The target is a tautomerase enzyme from Actinomycetes, with the sequence: MPLIDITCSPRVTDDAKRRLADELPHIVSVAVACAAEPYDGCLRPGDVLVRFRGADPFDRFDIDVLIEVRSKWFADRAADRDRRVAHIRDEVARIVPAGHLIGVYLSLPVAAWAQTEDG

The starting design is a 93-residue minibinder, with the sequence: SSEEIKEVFEKLNAYTGGDAEELFAILKKLLKENGASDSTLDKADFLIDDFFAAGNFSEEAIEAFFAIIMRVVKYEDPELYEAVMDALREARS

Modelled complex:
């Protein structure tokens, strides 16, 4: 169950941000799917969390879109990290205008998740 | 539904004799023939590559990845999903 943080430069439009928020939950769910935690094609509350991080005037931020993904560690997921981040980058490149610089960082903490269930 | 996907998988897997390369090649061909977008095809390719990289060629693993791909297709393009399901239902062993 991934957590997604998005940081954008000022030239990224509101339309691109809306598309990122709408499309990244599915894109990332595909990219991190593995046998230990498969993706069933359904996104329910709490399955993926997306947040845009605010900028500070002192930030040194010289790319246009940074996608930071945290997903639980499993051996199969960890073995293929480079391919997973490349896939996310390529899908994001379809969303943002040509010439935008995109960075994707995938972290796989040994972690647990718990939530209340819908009734 | 899960049951529909499983039924279709069993027919296709019988037709291919358990050959994962042939099974996924047929699936990709049907996706292309029925107008799948580049994004949908890239996701299918990603998942197929993930299957082969994992090195588990059991029927259970083939079915699991087939089902994931079909659910992704259903999420992205429900009409494409139904077209491919119909084509797979008509496959004969």
């Amino acid at each position: 169950m991934p957590l997604i943080d998005i940081t954008c430069s000022p030239r990224v439009t509101d339309d691109a941000k809306r598309r990122l928020a709408d499309e990244l939950p599915h894109i990332v769910s595909v990219a991190v799917a593995c046998a230990a935690e498969p993706y069933d094609g359904c996104l329910r509350p709490g399955d993926v969390l997306v947040r845009f991080r605010g900028a500070d005037p002192f930030d040194r931020f010289d790319i246009d879109v940074l996608i930071e993904v945290r997903s639980k560690w499993f051996a199969d997921r960890a073995a293929d990290r480079d391919r997973r981040v490349a896939h996310i980058r390529d899908e994001v490149a379809r969303i943002v205008p040509a010439g935008h610089l995109i960075g994707v960082y995938l972290s796989l903490p040994v972690a647990a998740w718990a939530q209340t269930e819908d009734g | 539904s899960s049951e529909e996907i499983k039924e279709v998988f069993e027919k296709l897997n019988a037709y291919t004799g358990g050959d994962a390369e042939e099974l996924f090649a047929i699936l990709k061909k049907l996706l292309k023939e029925n107008g799948a977008s580049d994004s949908t095809l890239d996701k299918a390719d990603f998942l197929i590559d993930d299957f082969f990289a994992a090195g588990n060629f059991s029927e259970e693993a083939i079915e699991a990845f087939f089902a994931i791909i079909m659910r992704v297709v259903k999420y992205e393009d429900p009409e494409l999903y139904e077209a491919v399901m119909d084509a797979l239902r008509e496959a004969r062993s």

The site on the target combines a largely nonpolar helical patch around H26, V30 and A31, an adjoining loop, and a charged helical face carrying D80, R83, R84, H87, E91 and R94. The binder meets it with helices 3 and 4. Helix 3 spans the patch and the charged face, while helix 4 lies against target H26 and the loop.

All structures and binding effects described here come from computation, and none has been measured. Each design adds one binder mutation to the current lead, which is initially the starting design, and is compared with that lead.

## Design 1: D42E

D42E, in binder helix 3, weakens predicted binding. The original aspartate forms a salt bridge with target R94. Glutamate keeps the charge and adds a methylene group, but the mutant cannot be placed reliably on the target, so its contacts offer no explanation.

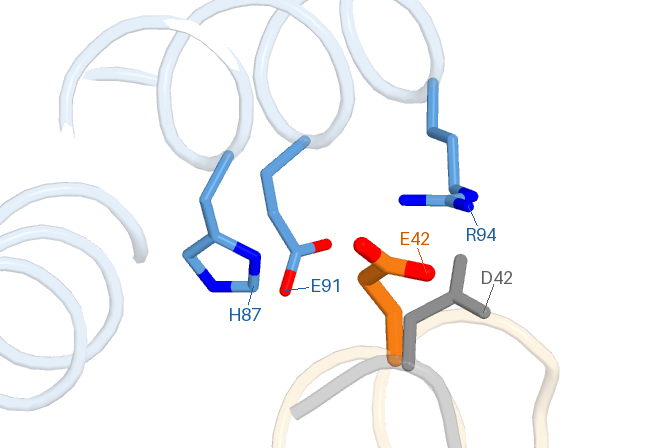
Binder mutation D42E, with the old side chain in gray, the new one in orange, and target H87, E91 and R94 in blue. Only one of the repeated predictions is pictured each time, with dashes for its possible hydrogen bonds; only those that persist from model to model count as bonds in the text.

## Design 2: R71N

With R71N in helix 4, the binder is predicted to bind more tightly. Both arginine and asparagine rest against target D40. Elsewhere, binder I68 gains contact with target P38, and binder K43 loses its packing against target H26 and I27. The shorter side chain may let helix 4 settle more closely against the target. This design becomes the current lead.

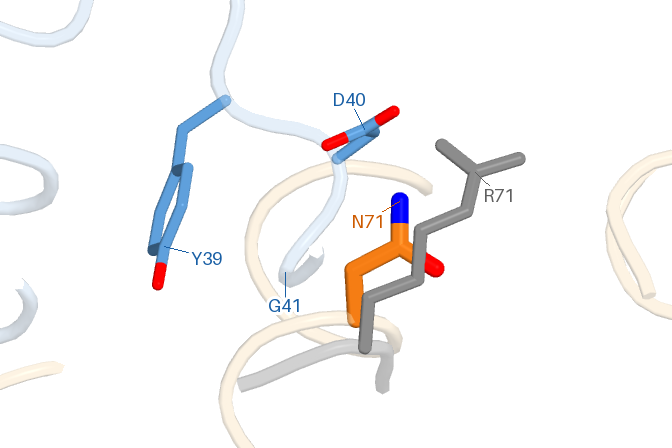
Binder mutation R71N beside target Y39, D40 and G41.

## Design 3: A53V

A53V, in helix 3, leaves predicted binding about the same. Alanine only grazes target D80, whereas valine packs against it. A nonpolar group probably gains little from meeting a charged residue, and the mutation is not kept.

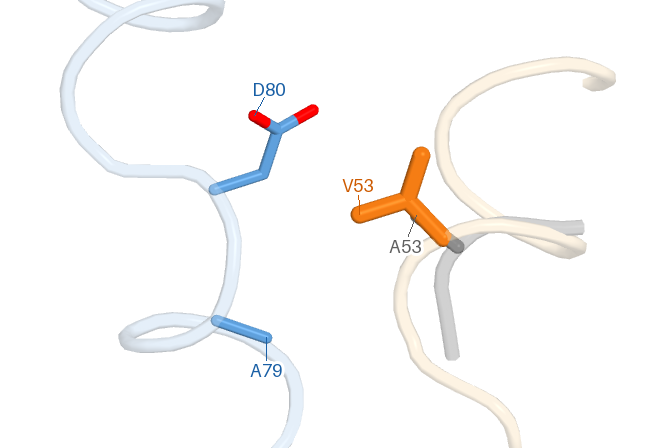
Binder mutation A53V with target A79 and D80.

## Design 4: Y75L

The helix 4 mutation Y75L is strongly disfavored by the calculation. In the current lead, the tyrosine lies against target H26 and L43. With leucine, no dependable binding arrangement emerges. The broad aromatic ring plausibly supplies reach and a flat packing surface that a shorter, branched side chain cannot replace.

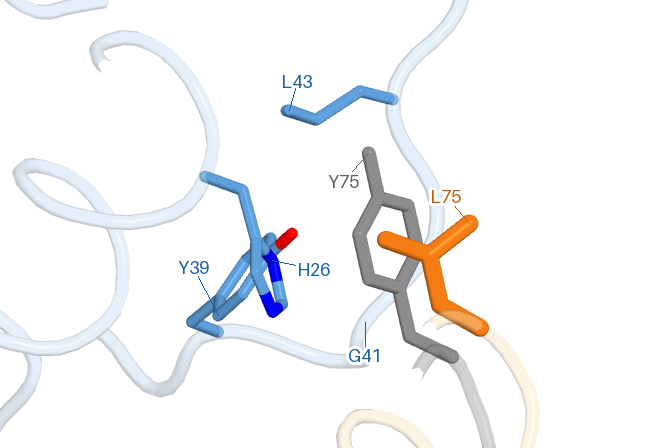
Binder mutation Y75L with target H26, Y39, G41 and L43.

## Design 5: S58T

S58T, in the binder loop between helices 3 and 4, makes essentially no difference to predicted binding. Neither serine nor threonine holds a persistent contact with the target, which fits a conservative change outside the interface. The current lead keeps S58.

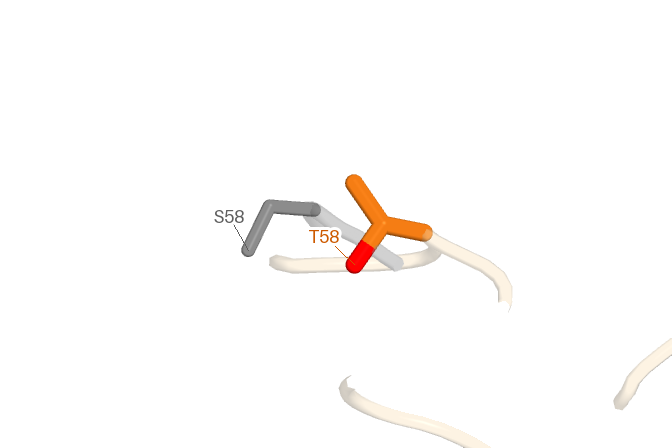
Binder mutation S58T, with no target residue near enough to be drawn.

## Design 6: D42Q

Predicted binding is much stronger with D42Q in helix 3. In the current lead, the aspartate forms a salt bridge with target R94 but also sits near the negatively charged target E91. Glutamine hydrogen-bonds to R94 and carries no charge.

Relief of repulsion is the likely benefit, since glutamate, similar in size to glutamine but still acidic, is disfavored in design 1. The current lead now carries R71N and D42Q.

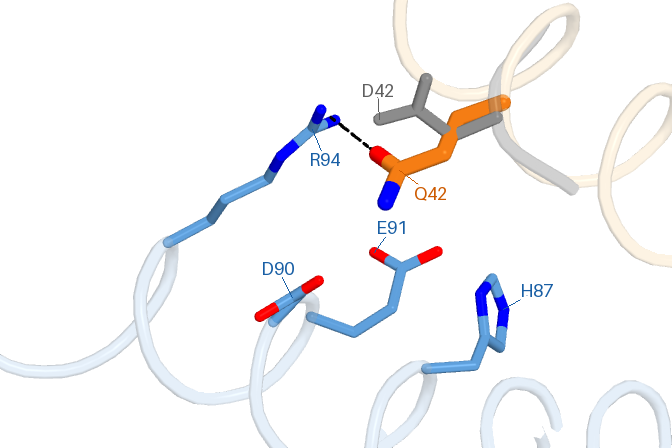
Binder mutation D42Q near target H87, D90, E91 and R94.

## Design 7: A53V

Applied to the updated lead, A53V again leaves predicted binding about level. Alanine lightly brushes target D80 and R83, and valine makes fuller contact with D80. Extra nonpolar bulk beside these charges appears to add little in either background, so alanine stays.

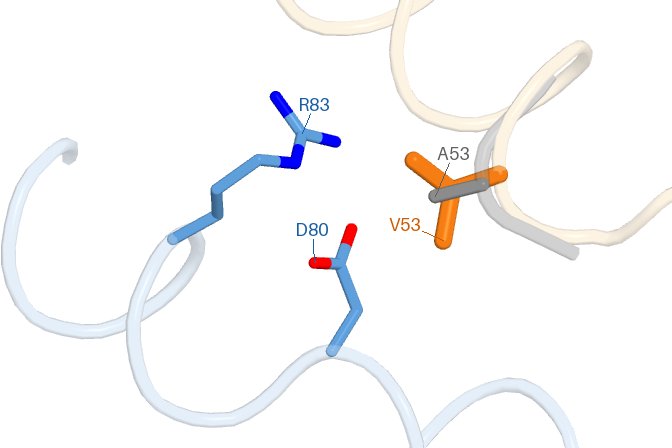
Binder mutation A53V beside target D80 and R83.

## Design 8: D50S

D50S, in helix 3, is favored by the calculation. The aspartate forms salt bridges with target R83 and R84 while lying close to the like charge of target D80. Serine replaces these interactions with a hydrogen bond to R83. Binder A54 also gains contact with target D76, and binder Q42 loses its hydrogen bond to target R94.

As at binder position 42, removing an acid from a surface of mixed charge seems to outweigh the loss of salt bridging. The small serine may also allow a closer approach. D50S joins R71N and D42Q in the current lead.

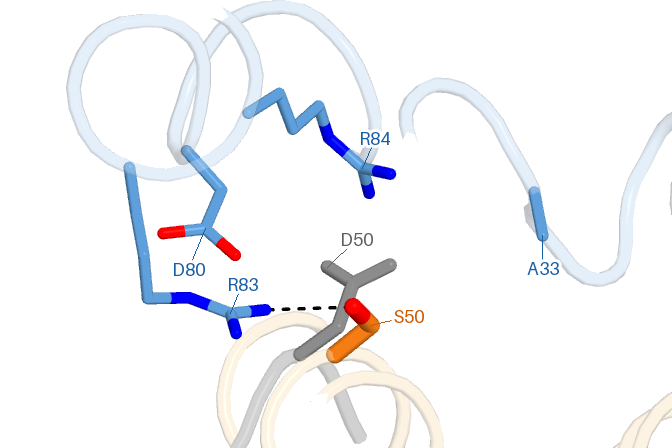
Binder mutation D50S with target A33, D80, R83 and R84.

## Design 9: I68L

With I68L in helix 4, the binder is predicted to bind far more weakly. Isoleucine packs against target A33 and P38, while leucine retains only A33. The two side chains are equal in size and similarly hydrophobic, so the result points to shape: the branching of isoleucine appears to suit the surface beside the proline ring.

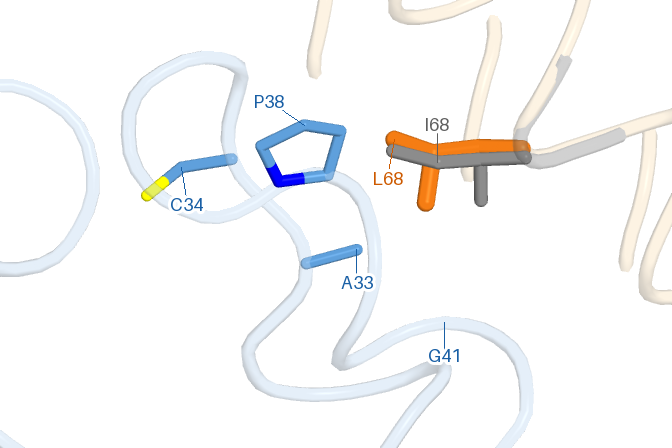
Binder mutation I68L near target A33, C34, P38 and G41.

## Design 10: F65A

Predicted binding is weaker with F65A, also in helix 4. Phenylalanine covers target loop residues C34 and A35, whereas alanine makes no lasting contact with the target. Other contacts appear: binder S50 hydrogen-bonds to target D80, binder A53 packs against that same residue, and binder I68 reaches target C34. They apparently fail to compensate for the missing aromatic ring.

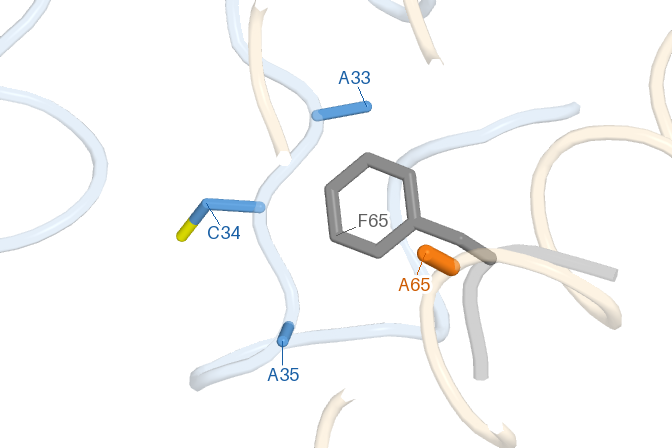
Binder mutation F65A beside target A33, C34 and A35.

## Design 11: I68N

I68N is strongly disfavored by the calculation. The isoleucine's packing against target A33 and P38 gives way to glancing contact with target P38 and Y39. Binder A54, A64 and F65 also lose their contacts with target D76, A35 and C34, respectively, although binder Q42 gains packing against target H87 and a hydrogen bond to target R94. A polar amide seems poorly suited to this nonpolar spot and, like leucine, does not reproduce the fit of isoleucine.

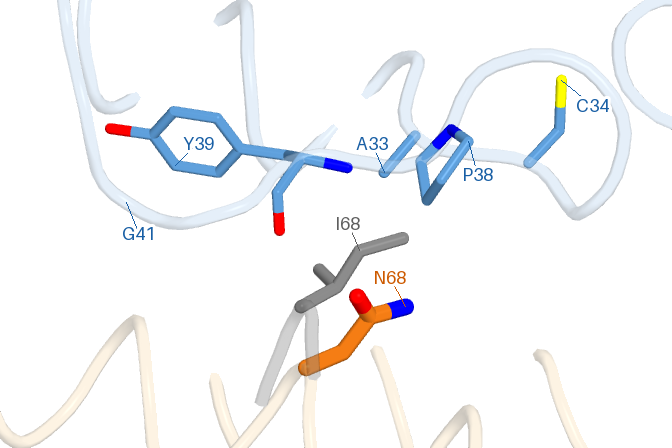
Binder mutation I68N with target A33, C34, P38, Y39 and G41.

## Design 12: S50Q

S50Q, in helix 3, makes predicted binding much weaker. Glutamine trades the serine's hydrogen bond to target R83 for hydrogen bonds to target D80 and R84, and it also packs against R84. Meanwhile, binder F46 loses its backbone hydrogen bond with target R83, and binder K43 loses contact with target V30. The longer side chain may displace helix 3, which suggests that this position needs small size as well as neutrality.

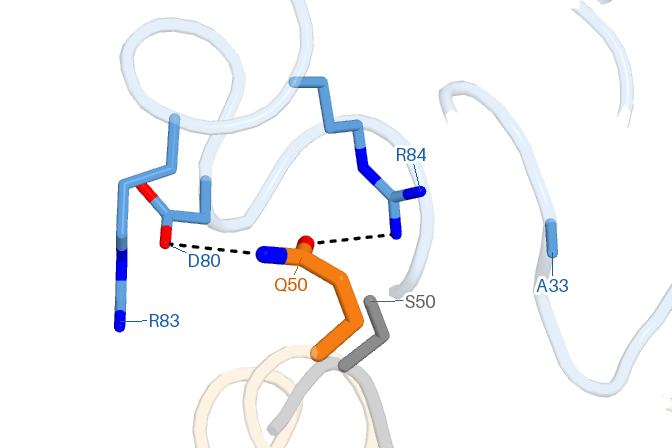
Binder mutation S50Q near target A33, D80, R83 and R84.

## Design 13: L47F

The design carrying L47F in helix 3 is predicted to bind much more weakly. Leucine rests against target V30, and phenylalanine extends that contact to target A33. Binder S50, I68 and Y75 gain contacts with target D80, C34 and G41, respectively. However, binder F46 comes away from target V30, and binder V72 from target H26. The larger ring probably disturbs neighboring packing that matters more than the contacts it adds.

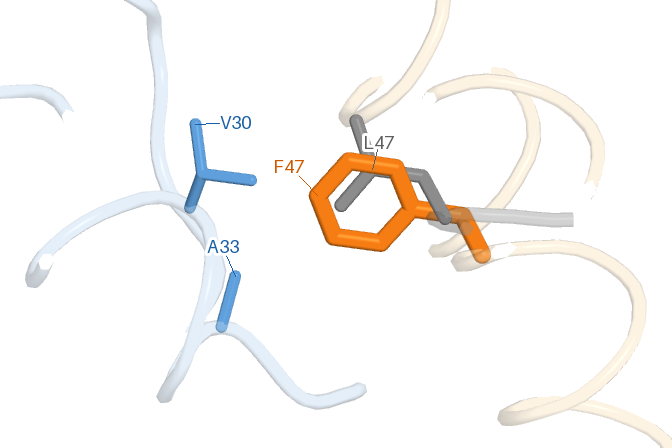
Binder mutation L47F beside target V30 and A33.

## Design 14: F46W

F46W, in helix 3, is disfavored by the calculation. Like phenylalanine, tryptophan packs against target V30, A31, R83, R84 and H87 and keeps the backbone hydrogen bond with R83. Nearby, binder K43 loses contact with target V30. The bulkier ring may shift the helix, but the largely unchanged contacts do not clearly explain the result.

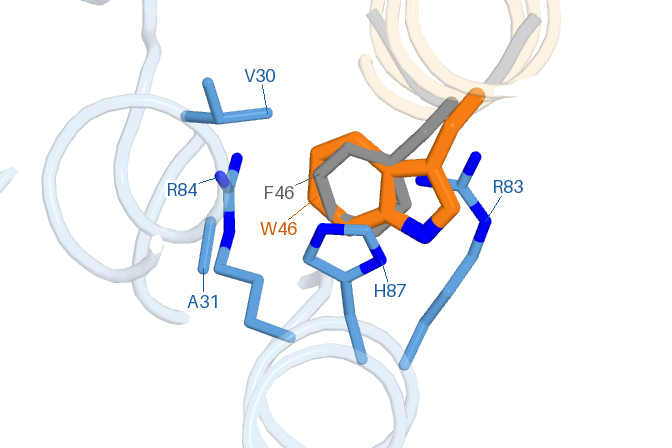
Binder mutation F46W among target V30, A31, R83, R84 and H87.

## Design 15: A61Q

With A61Q in helix 4, predicted binding is weaker. Alanine makes only marginal contact with target A35, and glutamine skims both A35 and target D76. The longer polar side chain gains no firm interaction, and these faint contacts leave the reason for the decline unclear.

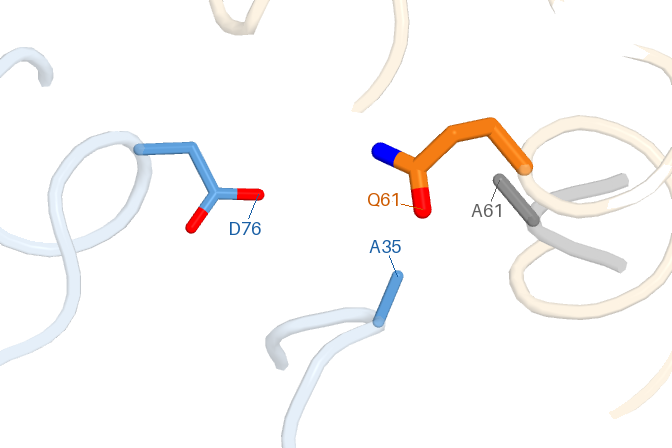
Binder mutation A61Q with target A35 and D76.

## Design 16: L47P

L47P is heavily disfavored by the calculation. Proline hardly reaches target V30, which leucine packs against, and binder K43 also loses its contact with that residue. Proline lacks the backbone amide hydrogen used in helical hydrogen bonding, so distortion of helix 3 may compound the lost packing.

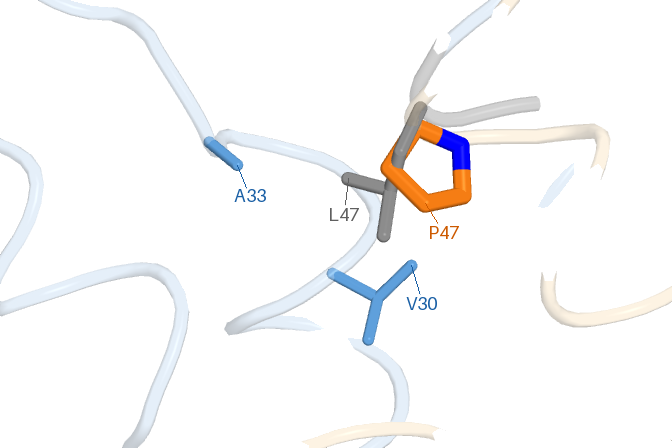
Binder mutation L47P near target V30 and A33.

## Design 17: N71Q

N71Q, in helix 4, is neither clearly favored nor disfavored by the calculation. In the current lead, the asparagine only brushes target C42, whereas glutamine packs against target D40. Binder Q42 regains its hydrogen bond to target R94, while binder A64 loses contact with target A35. These changes may offset one another, and the current lead retains N71.

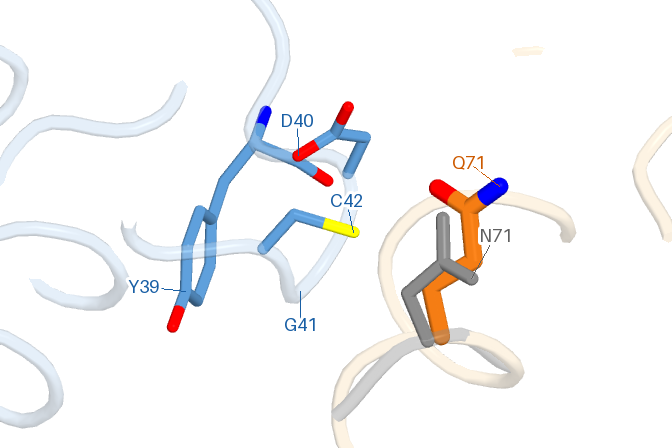
Binder mutation N71Q beside target Y39, D40, G41 and C42.

## Design 18: A64M

The binder is predicted to bind more weakly with A64M in helix 4. Alanine sits against target A35, and methionine contacts both A35 and target P38. The added packing does not account for the decline. One possibility is that a long, flexible side chain is costly to accommodate so close to the target loop.

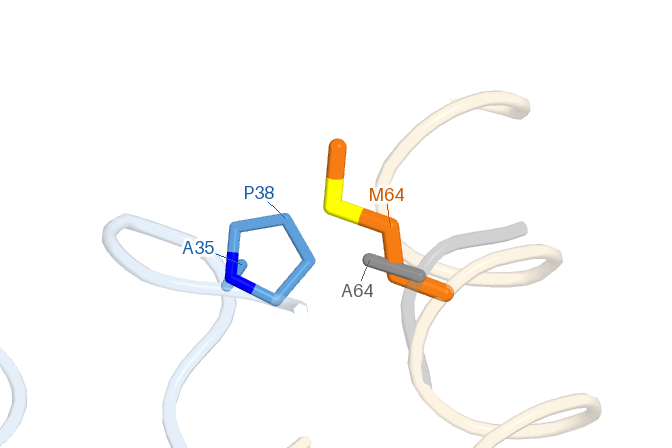
Binder mutation A64M with target A35 and P38.

## Design 19: L47Y

L47Y, in helix 3, gives far weaker predicted binding. Leucine packs against target V30, but the tyrosine variant yields no trustworthy model of the complex, so its contacts are unknown. Together with the phenylalanine and proline results, this suggests that the position needs a medium-sized aliphatic side chain that supports a helix.

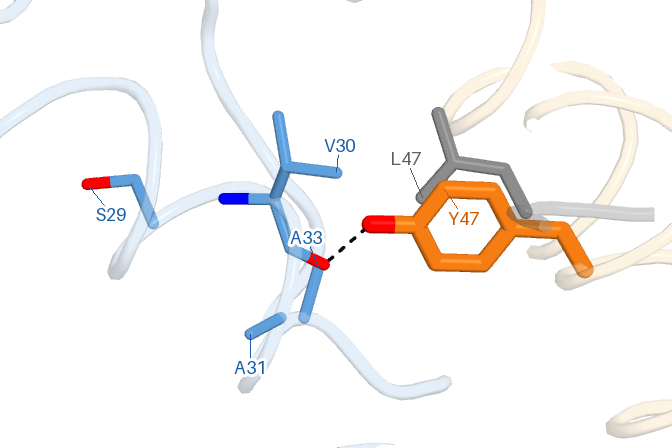
Binder mutation L47Y near target S29, V30, A31 and A33.

## The best design

The best design overall is design 8, which carries D42Q, D50S and R71N. It is predicted to bind far more tightly than the starting design, and its interface is modelled with confidence.

Its sequence is: SSEEIKEVFEKLNAYTGGDAEELFAILKKLLKENGASDSTLQKADFLIDSFFAAGNFSEEAIEAFFAIIMNVVKYEDPELYEAVMDALREARS

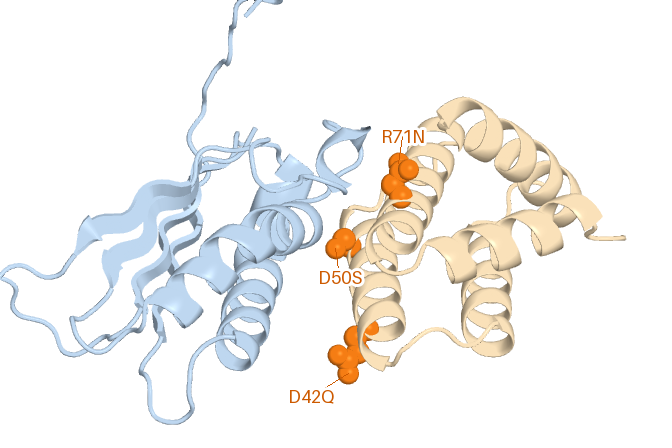
The whole final complex, with the target in pale blue, the binder in pale orange, and the side chains changed by D42Q, D50S and R71N as orange spheres.

## What the predictions favor

The predictions favor closely fitted hydrophobic packing from both binder helices. On helix 3, F46 spans target V30, A31, R83, R84 and H87, and L47 rests against target V30. Binder K43 also meets V30 and forms a salt bridge with target E91. On helix 4, F65 covers target C34 and A35, I68 fits against target A33 and P38, and Y75 lies against target H26, C42 and R44. Binder V72 and E76 engage target H26, and binder A54 meets target D76, although no mutation tests these positions or K43.

Among the binder side chains compared, the calculation prefers phenylalanine at 46, leucine at 47, isoleucine at 68, aromatic rings at 65 and 75, and alanine at 61 and 64. Opposite the target's charged face, it prefers neutral polar residues, with glutamine at 42 and the small serine at 50. At binder position 71, asparagine is favored over arginine, and glutamine does about as well as asparagine.

The predictions argue against placing acidic binder residues near target D80 or E91, even where a salt bridge is available. They also disfavor extra bulk at binder positions 46, 47, 50, 61 and 64, proline at 47, and altered branching or a polar amide at 68. Added contacts alone do not ensure stronger predicted binding at this site, where preserving the nonpolar fit and avoiding like charges appear to matter more.